Researcher: How does a small protein grip a surface made largely of loops and crowded with acidic side chains, with a few hydrophobic ones among them? That is the problem at this site on a halobacterial type IV restriction endonuclease Mrr domain-containing protein.

Target: MERVDWRTFEDRVKRYFEQYFGRSFIREKEWRVGQEQVHKFDSVSKDGEIVIECKSYTWVNGEDIPPAKISTLNETLLFLSRVEAERKMIVIQDDFRDSDDKSLAEYYVDHYGGLMDDVEVWSYIPQSSIEDDEVEQIRESGKVYYEEL

Starting minibinder: GRRLTPEARALLEQVEPIKEAYEAQVKAALERGASNAELEALKEEALARVREVLAGTPDERLPIVVYEFEKSLNRVKRRHRYLLYKRRAAQQ

Predicted starting complex, target first:
Amino acid sequence: MERVDWRTFEDRVKRYFEQYFGRSFIREKEWRVGQEQVHKFDSVSKDGEIVIECKSYTWVNGEDIPPAKISTLNETLLFLSRVEAERKMIVIQDDFRDSDDKSLAEYYVDHYGGLMDDVEVWSYIPQSSIEDDEVEQIRESGKVYYEEL
Amino acid sequence: GRRLTPEARALLEQVEPIKEAYEAQVKAALERGASNAELEALKEEALARVREVLAGTPDERLPIVVYEFEKSLNRVKRRHRYLLYKRRAAQQ
């Protein structure tokens, strides 16, 4: 199974996590993130307690950091920081660098985990059947792990 | 990884052969179309081996070593699922 386009990915993530959490989600839910600032989150549980943002990013030419995409991820962190919810999740359609198989999702957590506070990061790799999708929480809320090198 | 003591790092190196065996098993299982339940059973077997090998480890260090080891198994599985998926997509 190949990578899916971002719209298909967002729908798949909603369906996956509806089953995973046993809750209904609303797509493109508007949420007030400032005095006159509204943001549409990709999926929000009906009770408002679980907020999901989906990202479909790849390594540039299979090797290089996508700096504009990293900036967009950091913008997403800012919006999530303004939200009161039990769970706040960035779900990344993951990609692996050709030279050393470094996960882009793990790269993001390794380099920006200190800014994430209560935001979770999940790696998502679609499979043939949604029941077999490779889905893993790679960063827990409030936990930051650094390699000492 | 993360801020691991040299002692925890040494324990993770000690159990590296278990991870290598797991990796070979996962690669073969994915080629056969194994379910997530079958893959989870392989992971639980590897974790049981780690706990057996490290049974003499002081109780303060064992939880962190097992946690880091499990994260590494998850990473290996995730990577091989992706590589298999990418390879099959390229053949079409």

Modeller: The binder mainly uses its third helix, whose arginines and lysines meet target carboxylates, while its N-terminal strand lies by the target's C-terminus. Every structure and outcome here is computed, with nothing measured in a lab.

Researcher: Round one makes two binder replacements, L83I and Y85F. L83 grazes target D101, while Y85 rests on target M1 and E2 and hydrogen-bonds to the backbone of target R3. What happens?

Modeller: The ranking holds steady, so the baseline stays. I83 still grazes D101, and F85 lies against E2 and R3 without the hydrogen bond, suggesting that the hydroxyl is dispensable.

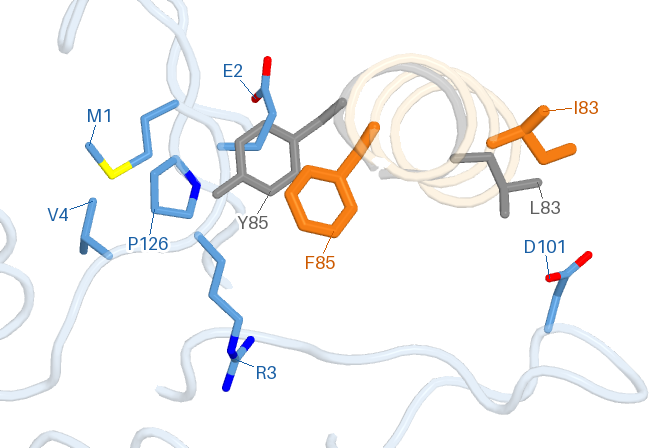
Binder L83I and Y85F near target M1, E2, R3 and D101, with old side chains gray, new ones orange and target residues blue. Here and below, any dashes link polar atoms that lie close in one sampled model; the description keeps to bonds found in a majority of the models.

Researcher: What about L4N, at a strand residue with no stable target contact?

Modeller: It ranks about level and is not kept. N4 merely brushes target L149, and binder Y82 loses its contact with target I125.

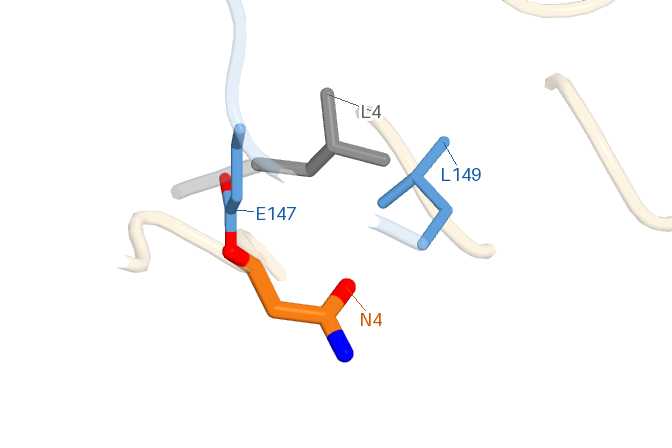
Binder L4N in an overlay with target E147 and L149.

Researcher: Next come R81E and Y85A. R81 hydrogen-bonds to target Q127 and forms a salt bridge with target E134, and Y85 sits on the target's N-terminus.

Modeller: The pair is expected to hurt and is dropped. The variant has no reliable pose. A glutamate beside E134 could be repelled, and alanine removes a broad ring, but the effects cannot be separated.

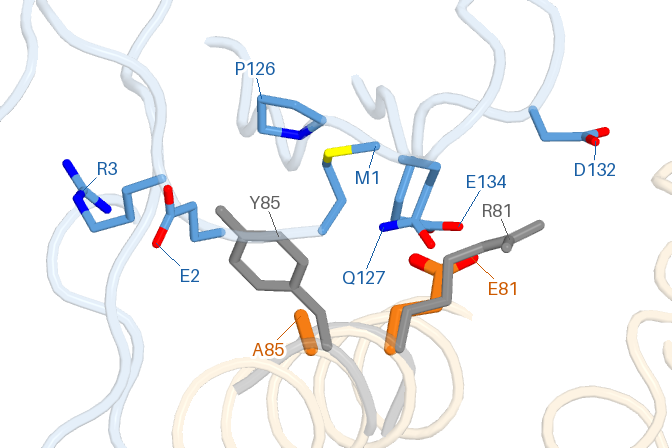
Binder R81E and Y85A in an overlay with target E2, R3, Q127 and E134.

Researcher: And R79N? That arginine lies against target D101 in a salt bridge.

Modeller: It ranks lower, with an uncertain pose, so R79 stays. Short, neutral asparagine presumably cannot replace the charge pairing.

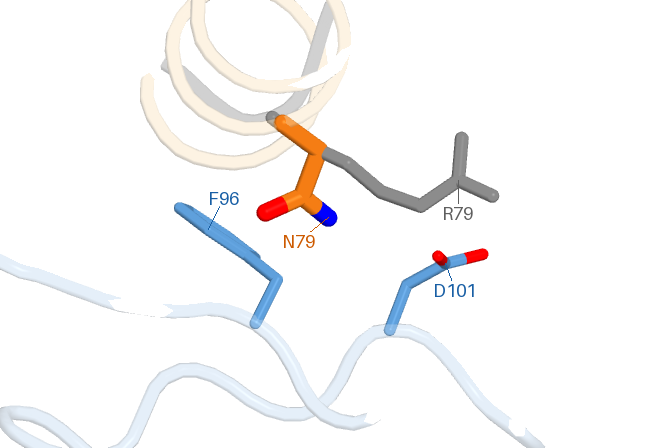
Binder R79N in an overlay with target F96 and D101.

Researcher: Suppose R79Y comes with R2K, where the binder's R2 leans on target Y146?

Modeller: Together they are predicted to diminish binding, and neither is kept. No dependable pose emerges. Losing the charge at 79 again is a plausible cause, though R2K may contribute.

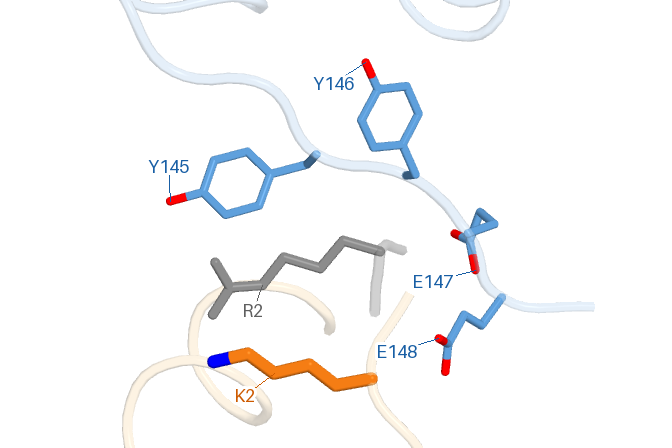
Binder R2K in an overlay with target Y145, Y146, E147 and E148.

Researcher: How do R9H and L83A fare? R9, in the first helix, has no lasting target contact, and L83 only skims target D101.

Modeller: They make no real difference, and the baseline stands. Neither new residue engages the target, so both positions seem peripheral.

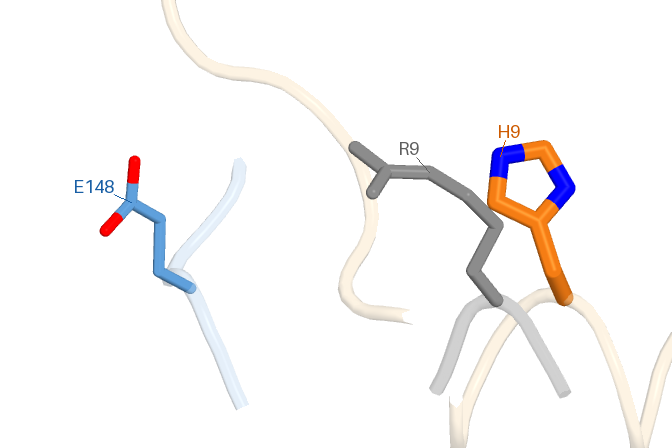
Binder R9H with target E148.

Researcher: Then Y82F. The tyrosine hydrogen-bonds to target D95 and nestles against it, F96 and I125.

Modeller: The ranking is essentially unchanged, and Y82 remains. Phenylalanine loses the hydrogen bond and I125 but keeps contact with D95 and F96. The ring probably does most of the work.

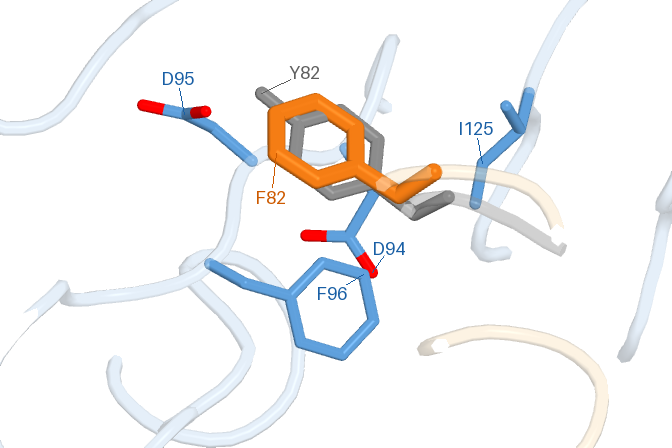
Binder Y82F with target D95, F96 and I125.

Researcher: What does R81A do alone, given the arginine's bonds to target Q127 and E134?

Modeller: It ranks higher and becomes the baseline. A81 touches E134 and hydrogen-bonds to Q127 through its backbone. Binder Y85 gains target P126 and binder K86 gains target M1, while binder N36 stops packing against target D132. A small, neutral residue may let the helix settle closer, outweighing the lost salt bridge.

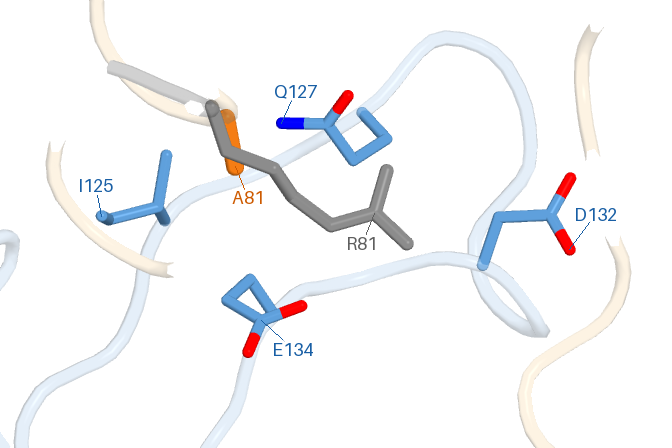
Binder R81A with target I125, Q127, D132 and E134.

Researcher: Now Y67S. Y67 hydrogen-bonds to target E140 in the starting design, but has no regular partner in this baseline.

Modeller: It ranks much the same and is not adopted. Serine finds no partner either, and added contacts at binder Y82 and Y85 bring no evident gain.

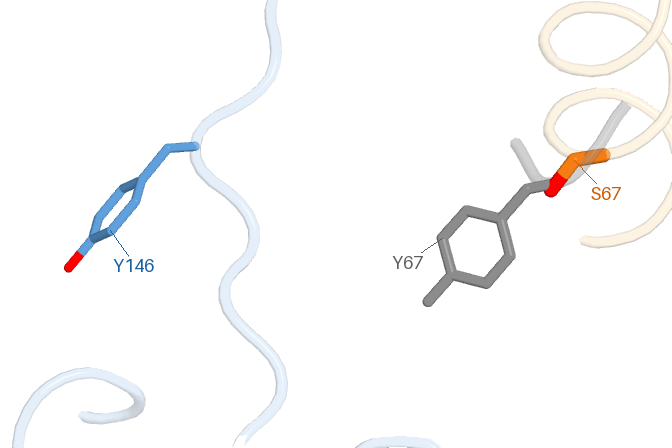
Binder Y67S with target Y146.

Researcher: What of R75H with R79K? R75 forms a salt bridge with target E106, while R79 forms one with target D101 and touches target F96.

Modeller: This pair is predicted to boost binding and is carried forward. K79 preserves the arginine's contacts. H75 rests on F96 and hydrogen-bonds to both E106 and the D101 backbone. Its compact, polar ring may suit this mix of aromatic and polar neighbours, although neither replacement is tested alone.

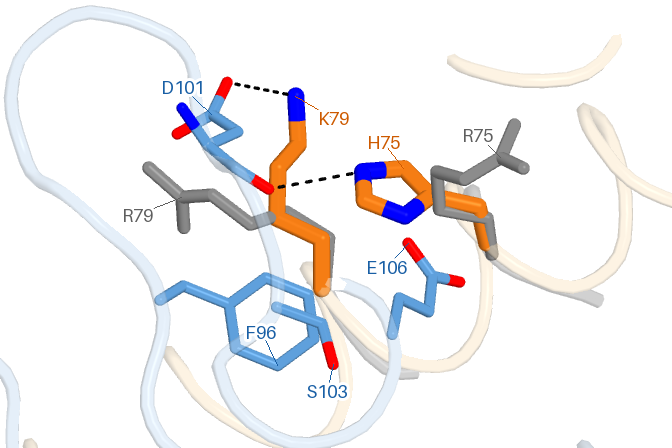
Binder R75H and R79K with target F96, D101 and E106.

Researcher: And I64V, at a third-helix residue with no persistent target contact?

Modeller: The ranking barely moves, so I64 stays. The smaller valine does not engage the target either.

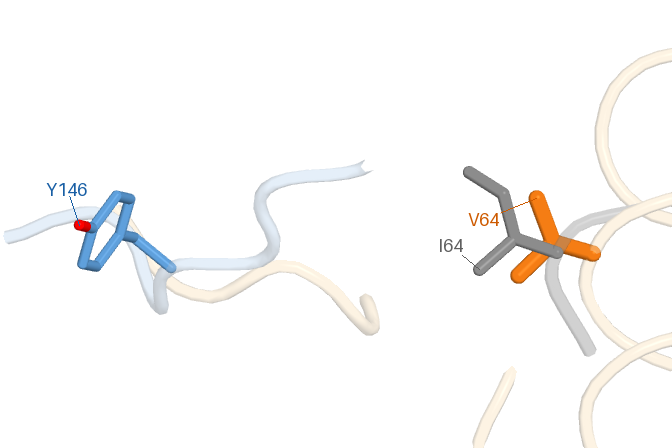
Binder I64V with target Y146.

Researcher: This round is Y85F alone. Y85 now lies against target R3, V4, I125 and P126, hydrogen-bonding to Q93 and the V4 backbone.

Modeller: It is expected to help and joins the baseline. F85 gives up those hydrogen bonds and contacts target E2, R3, V4, P126 and Q127. Binder K86 gains a salt bridge with target E2, and binder I64 reaches target L149. Without its hydroxyl, the ring may be freer to find a better seat. It shows no benefit alongside L83I in round one, so the effect probably depends on the surrounding residues.

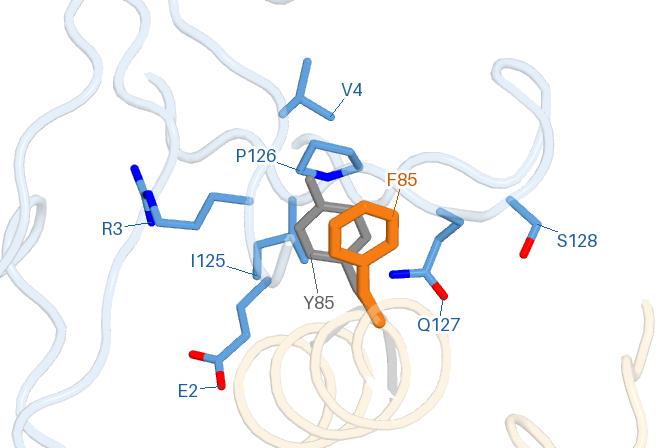
Binder Y85F with target E2, R3, V4, P126 and Q127.

Researcher: How about I64F with K71H? I64 now touches target L149, while K71 has no consistent contact in this baseline.

Modeller: The design ranks higher, and both are kept. The pose shifts, with F64 against target K143 and Y145, and H71 touching target S141 and hydrogen-bonding to the R139 backbone. Binder R3 gains target L149, while binder R78 loses target D94 and E134. The two rings plausibly anchor the helix along this loop, but neither can be credited individually.

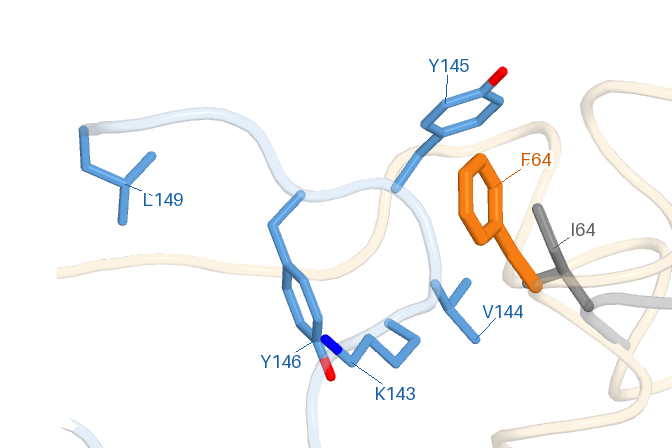
Binder I64F with target K143, Y145 and L149.

Researcher: What follows from N74H? The asparagine sits against target E136 and hydrogen-bonds to it.

Modeller: It ranks far lower, so N74 stays. Histidine still touches E136, but the hydrogen bond disappears. So do binder K77's salt bridge with target E134 and binder R3's contact with target L149. New contacts from binder R88 and A89 evidently do not compensate. The bulkier ring may disturb a closely fitted polar patch.

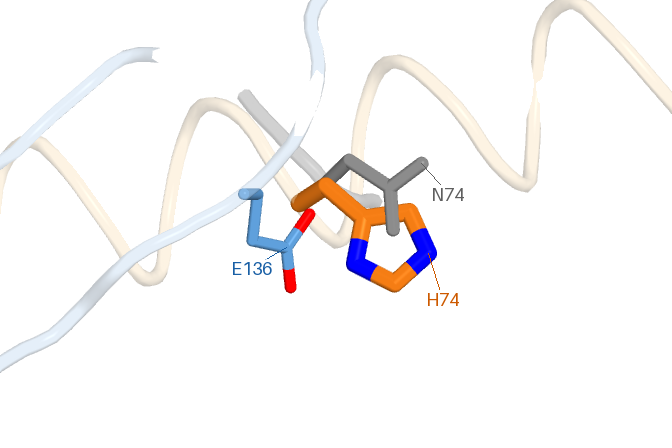
Binder N74H with target E136.

Researcher: And A8R, where the first-helix alanine tucks against target V144?

Modeller: That is predicted to diminish binding and is set aside. R8 loses V144 and only brushes target L149. A long, charged side chain probably fits poorly in this small hydrophobic contact.

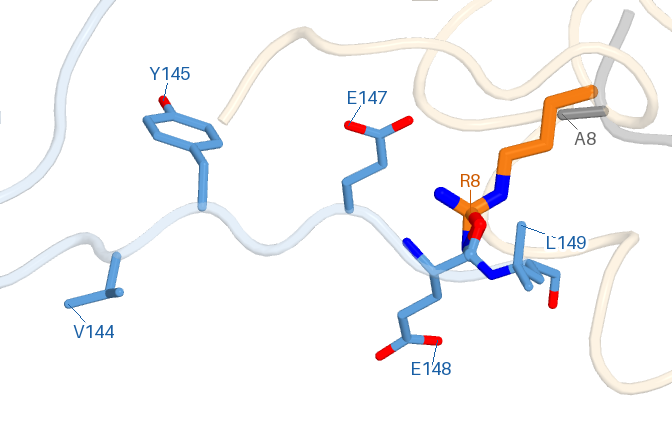
Binder A8R with target V144 and L149.

Researcher: Which design comes out best overall?

Modeller: The one carrying I64F, K71H, R75H, R79K, R81A and Y85F. It ranks far higher than the start, and its interface is confidently predicted.

Final sequence: GRRLTPEARALLEQVEPIKEAYEAQVKAALERGASNAELEALKEEALARVREVLAGTPDERLPFVVYEFEHSLNHVKRKHAYLLFKRRAAQQ

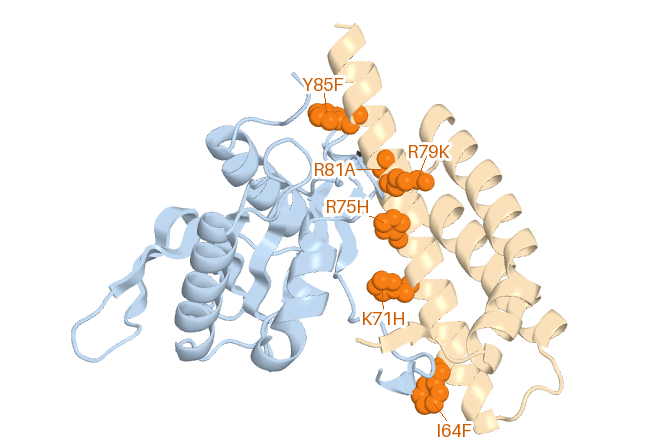
The final complex, with the target pale blue, the binder pale orange and side chains that differ from the start as orange spheres.

Researcher: So what does this target want from a binder?

Modeller: The predictions favor a helix with selectively placed positive charges. Binder K77 pairs with target E134, R78 with E106 and E136, K79 with D101, and K86 with E2. Of these, only 79 is varied, and it appears to need arginine or lysine.

Between the charges, they favor asparagine at binder 74 for target E136 and alanine at 81 beside target Q127 and E134. Binder 82 suits either tyrosine or phenylalanine against target F96, and 85 suits phenylalanine by target P126. H75, and the pairing of F64 with H71, also fit well, though their support comes from combined replacements. Binder 8 is best left small against target V144.

Avoid removing the charge at 79, or placing histidine at 74 or arginine at 8, and be wary of glutamate at 81 combined with alanine at 85. Even on this acidic surface, the predictions favor a close fit over keeping every salt bridge.